# Reshaping a nanobody against a PadR family regulator

The target was a bacterial PadR family transcriptional regulator.

Target sequence: MDKPQAIPSDELGKWEIQVRKGGLGLAVLAILWPHRLYGLEILRRLESDAGLSIPEGTIYPLLSRMKAEGLVDSEWVEADAGHPRKYYRLTDPGRAQVRQMAKSWRAFAQGLERLLAPIDSIGDKT

Starting nanobody, numbered sequentially: EVQLVESGGGLVQAGGSLRLFCAASGFISSRDVFAWLRQAPGKRREWVALIFGDGSIFYAKSVKDRFTISRDNAKNTVSLQMNSLKPEDTAIYFCAKSPHGFDADFDSWGQGTQVTVSS

In silico complex, binder last:
Amino acid sequence: MDKPQAIPSDELGKWEIQVRKGGLGLAVLAILWPHRLYGLEILRRLESDAGLSIPEGTIYPLLSRMKAEGLVDSEWVEADAGHPRKYYRLTDPGRAQVRQMAKSWRAFAQGLERLLAPIDSIGDKT
Amino acid sequence: EVQLVESGGGLVQAGGSLRLFCAASGFISSRDVFAWLRQAPGKRREWVALIFGDGSIFYAKSVKDRFTISRDNAKNTVSLQMNSLKPEDTAIYFCAKSPHGFDADFDSWGQGTQVTVSS
Repeated sequence: MDKPQAIPSDELGKWEIQVRKGGLGLAVLAILWPHRLYGLEILRRLESDAGLSIPEGTIYPLLSRMKAEGLVDSEWVEADAGHPRKYYRLTDPGRAQVRQMAKSWRAFAQGLERLLAPIDSIGDKT
Repeated sequence: EVQLVESGGGLVQAGGSLRLFCAASGFISSRDVFAWLRQAPGKRREWVALIFGDGSIFYAKSVKDRFTISRDNAKNTVSLQMNSLKPEDTAIYFCAKSPHGFDADFDSWGQGTQVTVSS
């Protein structure tokens, strides 16, 4: 068992990356809950609504996997005056999955907050 | 930095054919969107053909069934085969790239190549 030591800054960054990866799937499905969006629109809304800056090279493989898993559908929408855009939306199974993921996330987060509470305790207990 | 260089333009008789080439250099992903656009004198630039990151291909109605876009990811080249050319196809043709796989919001452009179709 190692002695307690401060976490090197590189290790904190690695931890933050893993946390962000764990939440990304839920965030993408959640942003699609109210309506269909095209890929760049998903990126912009994740940034504006959740503060999540996501590399463009990450979002499209994730959407492709979610489509292969049956959680989202996509369709090409052609405009009379504009170029085609590929829109994504939740399927019925995708909506059910989002509900379950949200429930699990809330339970996890609540449990973690109970463990964190002593760390944030305020006061000189003199 | 991405650089795009078009070639293959020229003067051709109506009904003829030309093949345009676009050589891309710099950081290029197989998921990038490539397009051909054109601008005739006094007109707005318009998209002509698109090839998306998943290989989906779209054409403007005015060129459908006459033009064919293709991409060689190994050579980072995109081409446009133009058949049954009409005087209305006279324009400067531009190659463009978007890094957004499925969104044609272009961030890189070539200098353009002139195509002139005489009647």

All structures and binding outcomes here were predicted by computer, not measured.

## 1. H100T

His100, in the nanobody's CDR3, touched target Leu40 and hydrogen-bonded to Glu56. With threonine there, the mutant underperformed the starting template in silico. It could not be placed reliably, perhaps because threonine was too short to reach those partners.

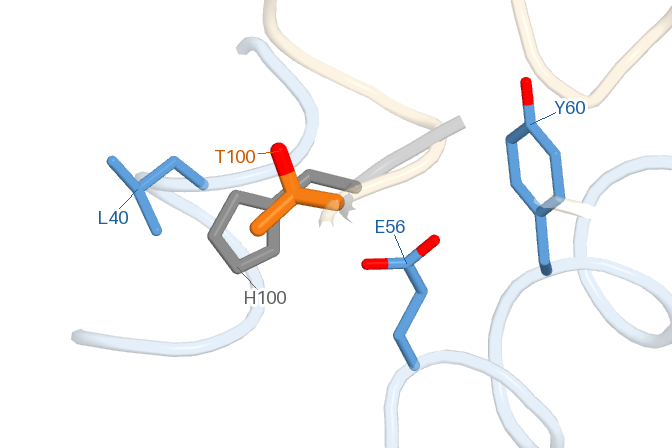
H100T near Leu40, Glu56 and Tyr60, with the old side chain gray, the new one orange and target residues blue. Each close-up shows one of several predicted models, with close polar atoms joined by dashes; the discussion ignores those that don't recur across predictions.

## 2. F102G

Phe102 in CDR3 rested against target Tyr60, Trp76 and Lys86. Glycine was predicted to be harmful. No dependable pose emerged, plausibly because removing the ring both cost hydrophobic contact and loosened the loop.

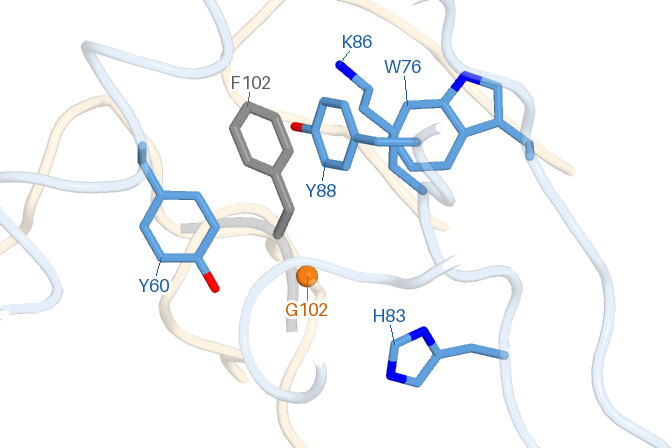
F102G near target Tyr60, Trp76 and Lys86.

## 3. F58I

Phe58 in CDR2 lay against target Trp76, Glu78 and Pro84. The modelled interface deteriorated with isoleucine, and the docking became uncertain. A side chain branching close to the backbone may have fitted this surface poorly.

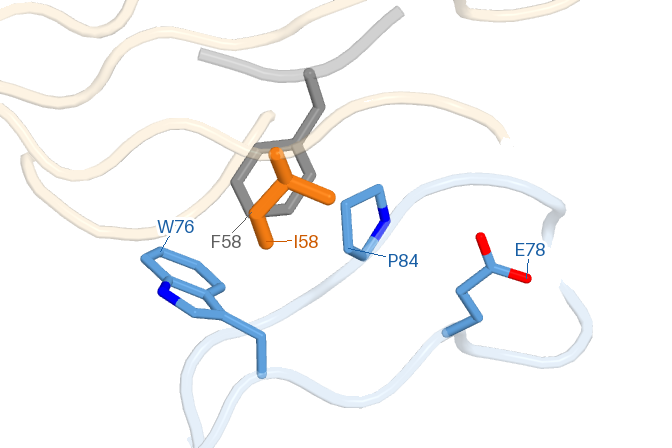
F58I beside target Trp76, Glu78 and Pro84.

## 4. D103Y

Asp103 in CDR3 formed a salt bridge with target Arg85 and hydrogen bonds to Tyr60 and the Leu40 backbone. The tyrosine mutant underperformed in silico and had no clear orientation. This template's pose probably depended on the carboxylate's polar network.

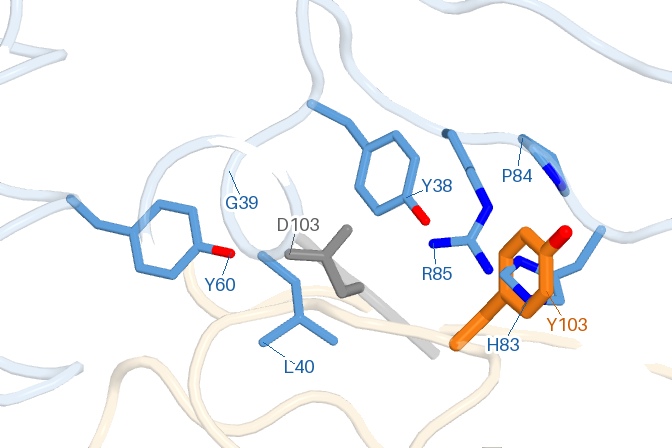
D103Y overlaid on the template's pose, near target Leu40, Tyr60 and Arg85.

## 5. D54N

Asp54 in CDR2 made a salt bridge with target Lys86. Asparagine was predicted to be harmful and left the pose unresolved. Since the two side chains are similar in size, the missing charge was the likely cause.

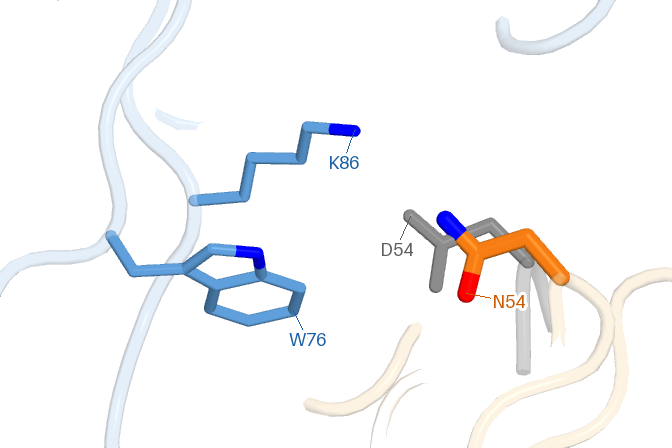
D54N overlaid on the template's pose, near target Trp76 and Lys86.

## 6. F52D

Phe52 in CDR2 leaned on target Trp76. With aspartate, the modelled interface improved greatly, and this mutant became the template.

Asp52 still touched Trp76, now also hydrogen-bonding to it, and formed a salt bridge with target Lys86. The nanobody shifted, bringing its Val33 and Leu50 onto Trp76 and moving its Ser56 and Phe102 off it. Satisfying both the indole NH and the nearby lysine probably favored the new arrangement.

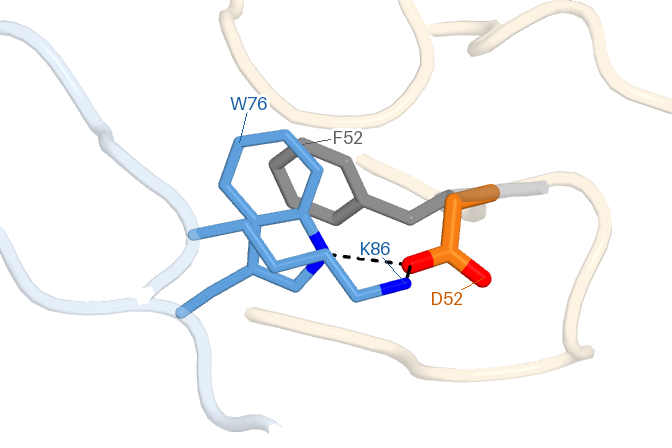
F52D near target Trp76 and Lys86, with the old binder overlaid on the new pose.

## 7. G53D

Gly53 in CDR2 had no consistent contact with the target. Aspartate here underperformed the new template in silico. It only grazed target Lys86, while binder Ser56 lost its hydrogen bond to target Lys67. The added side chain may have disturbed the turn without gaining a real partner.

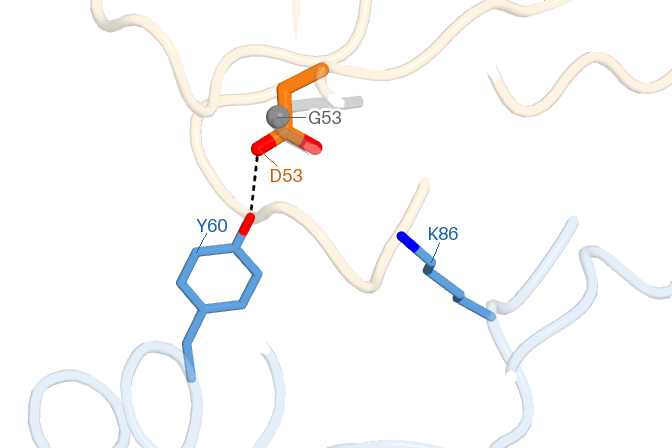
G53D near target Tyr60 and Lys86.

## 8. D54Q/F58A

In CDR2, Asp54 touched target Lys67 and paired with Lys86, while Phe58 covered target Trp76, Val77, Glu78 and Pro84. Together, the changes were predicted to be harmful.

Gln54 hydrogen-bonded to target Ser64 and Lys86, and Ala58 reached only Trp76. The lost charge, the reduced packing or both could have been responsible.

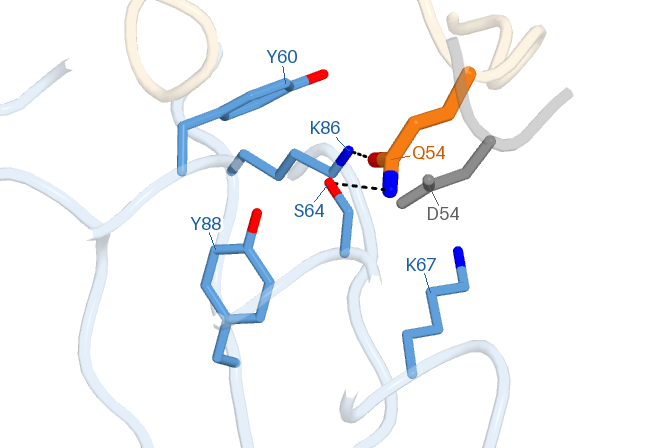
D54Q near target Ser64, Lys67 and Lys86.

## 9. L50I/D52W

Leu50 in CDR2 contacted target Trp76 and Pro84, and nearby Asp52 bonded to Trp76 and Lys86. The modelled interface deteriorated sharply, leaving no trustworthy pose. Replacing the small acid with a bulky ring was a plausible cause, although isoleucine's effect could not be separated.

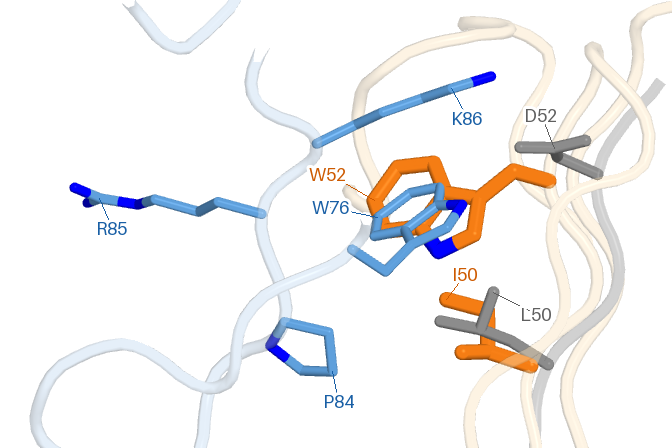
L50I/D52W overlaid on the template's pose, near target Trp76, Pro84 and Lys86.

## 10. V33Y/D103V

Val33 in CDR1 touched target Trp76, and Asp103 in CDR3 now hydrogen-bonded to target His83. This mutant underperformed in silico.

Tyr33 stayed against Trp76, but Val103 merely brushed target Leu40. Binder His100 and Phe102 also lost hydrogen bonds, suggesting an unsettled CDR3, though neither change was tested alone.

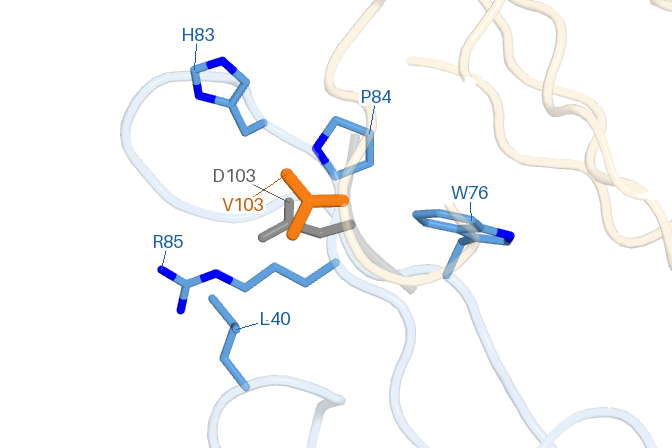
D103V near target Leu40, His83 and Arg85.

## 11. S56D

Ser56 in CDR2 hydrogen-bonded to target Lys67. Aspartate was predicted to be harmless but no advance, so the template stayed.

Asp56 formed salt bridges with target Lys67 and Lys86 and a hydrogen bond to Ser74. Contacts lost by binder Trp47, Phe58 and Ala104 may have offset those gains.

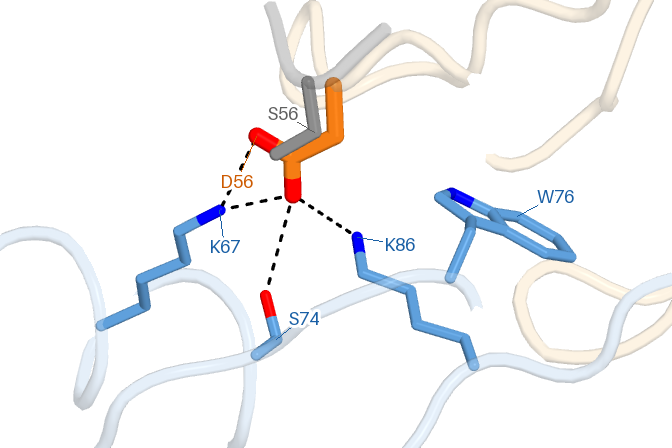
S56D among target Lys67, Ser74 and Lys86.

## 12. F102L

In this template, CDR3's Phe102 nestled among target Gly39, Leu40, Glu56, Ile59, Tyr60 and Tyr88, its backbone hydrogen-bonded to that of Lys86. Leucine underperformed in silico by a wide margin.

The pose shifted, leaving Leu102 against target Trp76 and His83 and breaking binder Asp52's hydrogen bond to Trp76. The smaller side chain apparently anchored the loop less well.

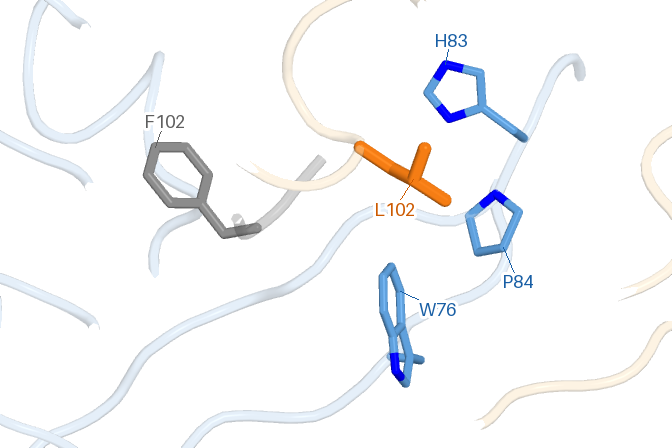
F102L near target Trp76, His83 and Pro84, with the old binder overlaid on the new pose.

## 13. F58L/D103E

Phe58 in CDR2 spanned target Trp76, Val77, Glu78 and Pro84, while Asp103 in CDR3 bonded to His83. The pair of changes was predicted to be helpful, and both entered the template.

Leu58 kept those partners except Val77. Glu103 hydrogen-bonded to both target Tyr38 and His83, and binder Arg31 and Gly101 gained contacts with target Glu56. Glutamate's longer reach may have helped, but the credit belonged to the pair.

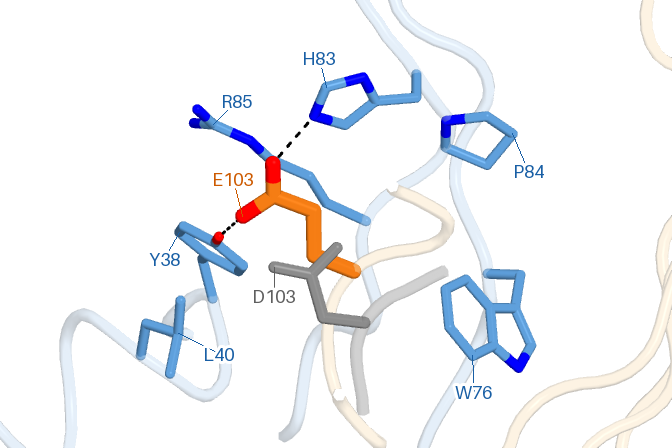
D103E near target Tyr38 and His83.

## 14. L58V/F102Y

Leu58 in CDR2 touched target Trp76, Glu78 and Pro84, and Phe102 in CDR3 filled its pocket, now also reaching target Leu63. With both replaced, the modelled interface deteriorated severely.

The nanobody moved, Val58 lost Glu78, and Tyr102 lay outside the pocket against target Trp76, His83 and Pro84. The pocket may have lacked room for a hydroxyl, though the shorter valine could also have contributed.

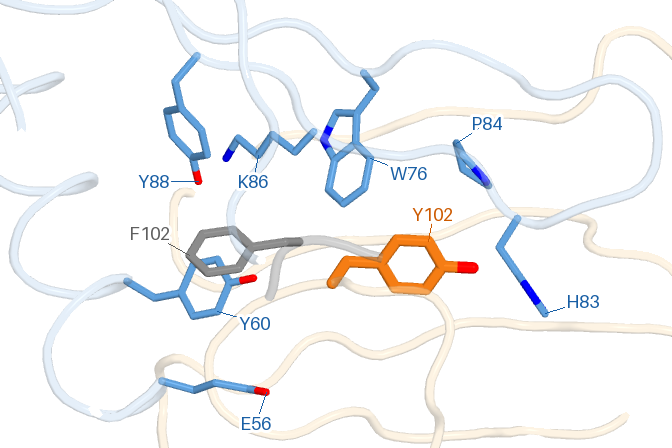
F102Y with target Tyr60, Trp76, His83 and Pro84.

## 15. F102L

Leucine again replaced the pocket-filling Phe102, this time in the template carrying Leu58 and Glu103. The change was predicted to be harmful.

Leu102 remained in the pocket but lost target Leu40, Leu63 and Tyr88, along with the backbone bond to Lys86. Even when seated, leucine seemed unable to fill the space as the ring had.

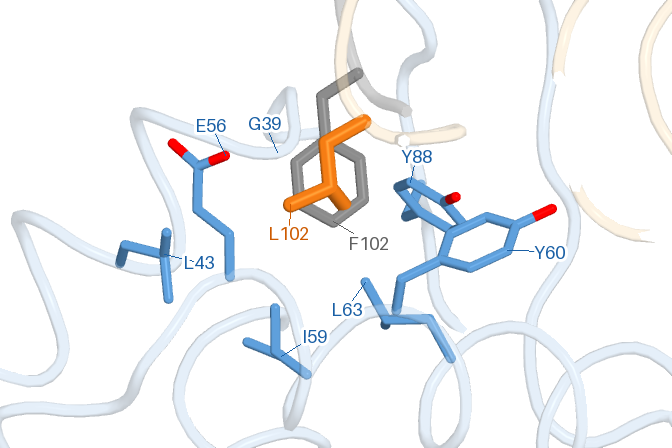
F102L among target Gly39, Glu56, Ile59, Tyr60, Leu63 and Tyr88.

## 16. E103Y

Glu103 in CDR3 touched and hydrogen-bonded to target Tyr38 and His83. The tyrosine mutant roughly matched the template in silico and was not kept.

Tyr103 rested against target Tyr38 and Leu40, so packing may have compensated for the lost bonds. Unlike in mutant 4, there was no salt bridge to Arg85 to lose, which could explain the different outcome.

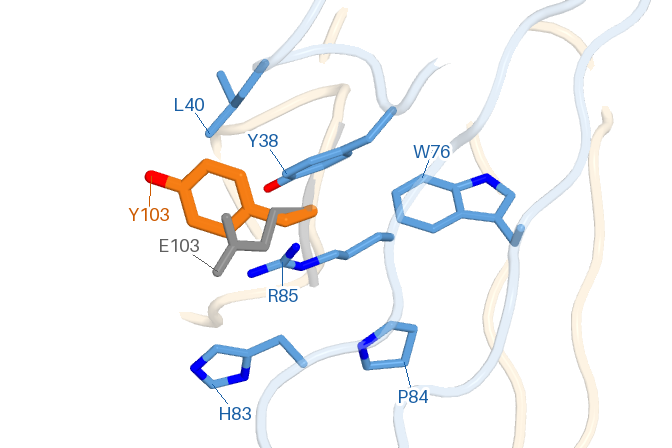
E103Y near target Tyr38, Leu40 and His83.

## 17. S56D/D105R

Ser56 in CDR2 bonded to target Lys67, and Asp105 in CDR3 touched target His83. The double mutant outperformed the template in silico and replaced it.

Asp56 again engaged target Lys67, Lys86 and Ser74, while Arg105 simply stayed against His83. Binder Asp54 traded a salt bridge with Lys67 for a hydrogen bond to target Ser64. S56D alone had been neutral on an earlier template and D105R was never isolated, so the contacts did not settle the source of the gain.

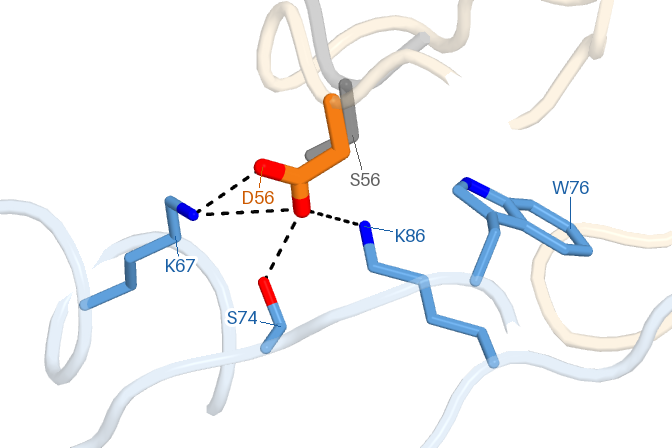
S56D beside target Lys67, Ser74, Trp76 and Lys86.

## What the predictions favored

The best design carried F52D/S56D/F58L/D103E/D105R. It far outperformed the starting nanobody in silico, with a confidently modelled interface.

Final sequence: EVQLVESGGGLVQAGGSLRLFCAASGFISSRDVFAWLRQAPGKRREWVALIDGDGDILYAKSVKDRFTISRDNAKNTVSLQMNSLKPEDTAIYFCAKSPHGFEARFDSWGQGTQVTVSS

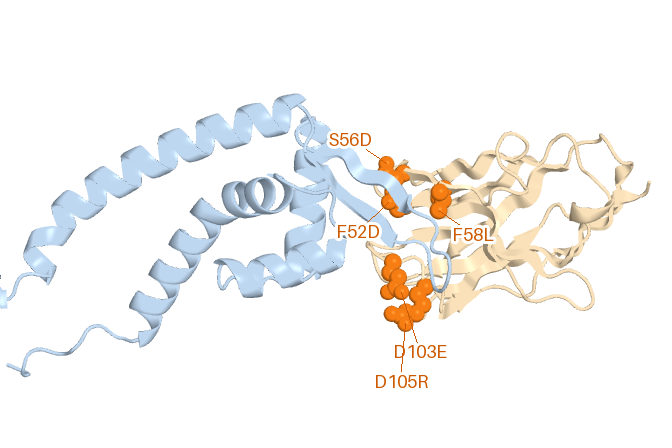
The final complex, with the target pale blue, the binder pale orange and side chains that differ from the start as orange spheres.

The predictions favored phenylalanine at binder position 102, seated in the pocket lined by target Leu40, Ile59, Tyr60, Leu63 and Tyr88. They also favored an acidic CDR2 facing target Lys67 and Lys86. Asp52 gave the clearest gain, Asp54 was worth keeping, and Asp56 was at least compatible.

Around target Trp76 and Pro84, the preferred binder surface was hydrophobic, built from Val33, Trp47, Leu50, Leu58 and Ala104. Position 103 was more permissive in the later pose, accepting glutamate or tyrosine.

The predictions argued against shrinking Phe102, neutralizing Asp54, or introducing Asp53 or Thr100. Isoleucine at 58 also fared poorly, as did combinations containing Ala58, Val58, Trp52 or Tyr102. Overall, the modelled target preferred a well-fitted aromatic anchor, nonpolar cover for its tryptophan, and acids placed where they could reach its lysines.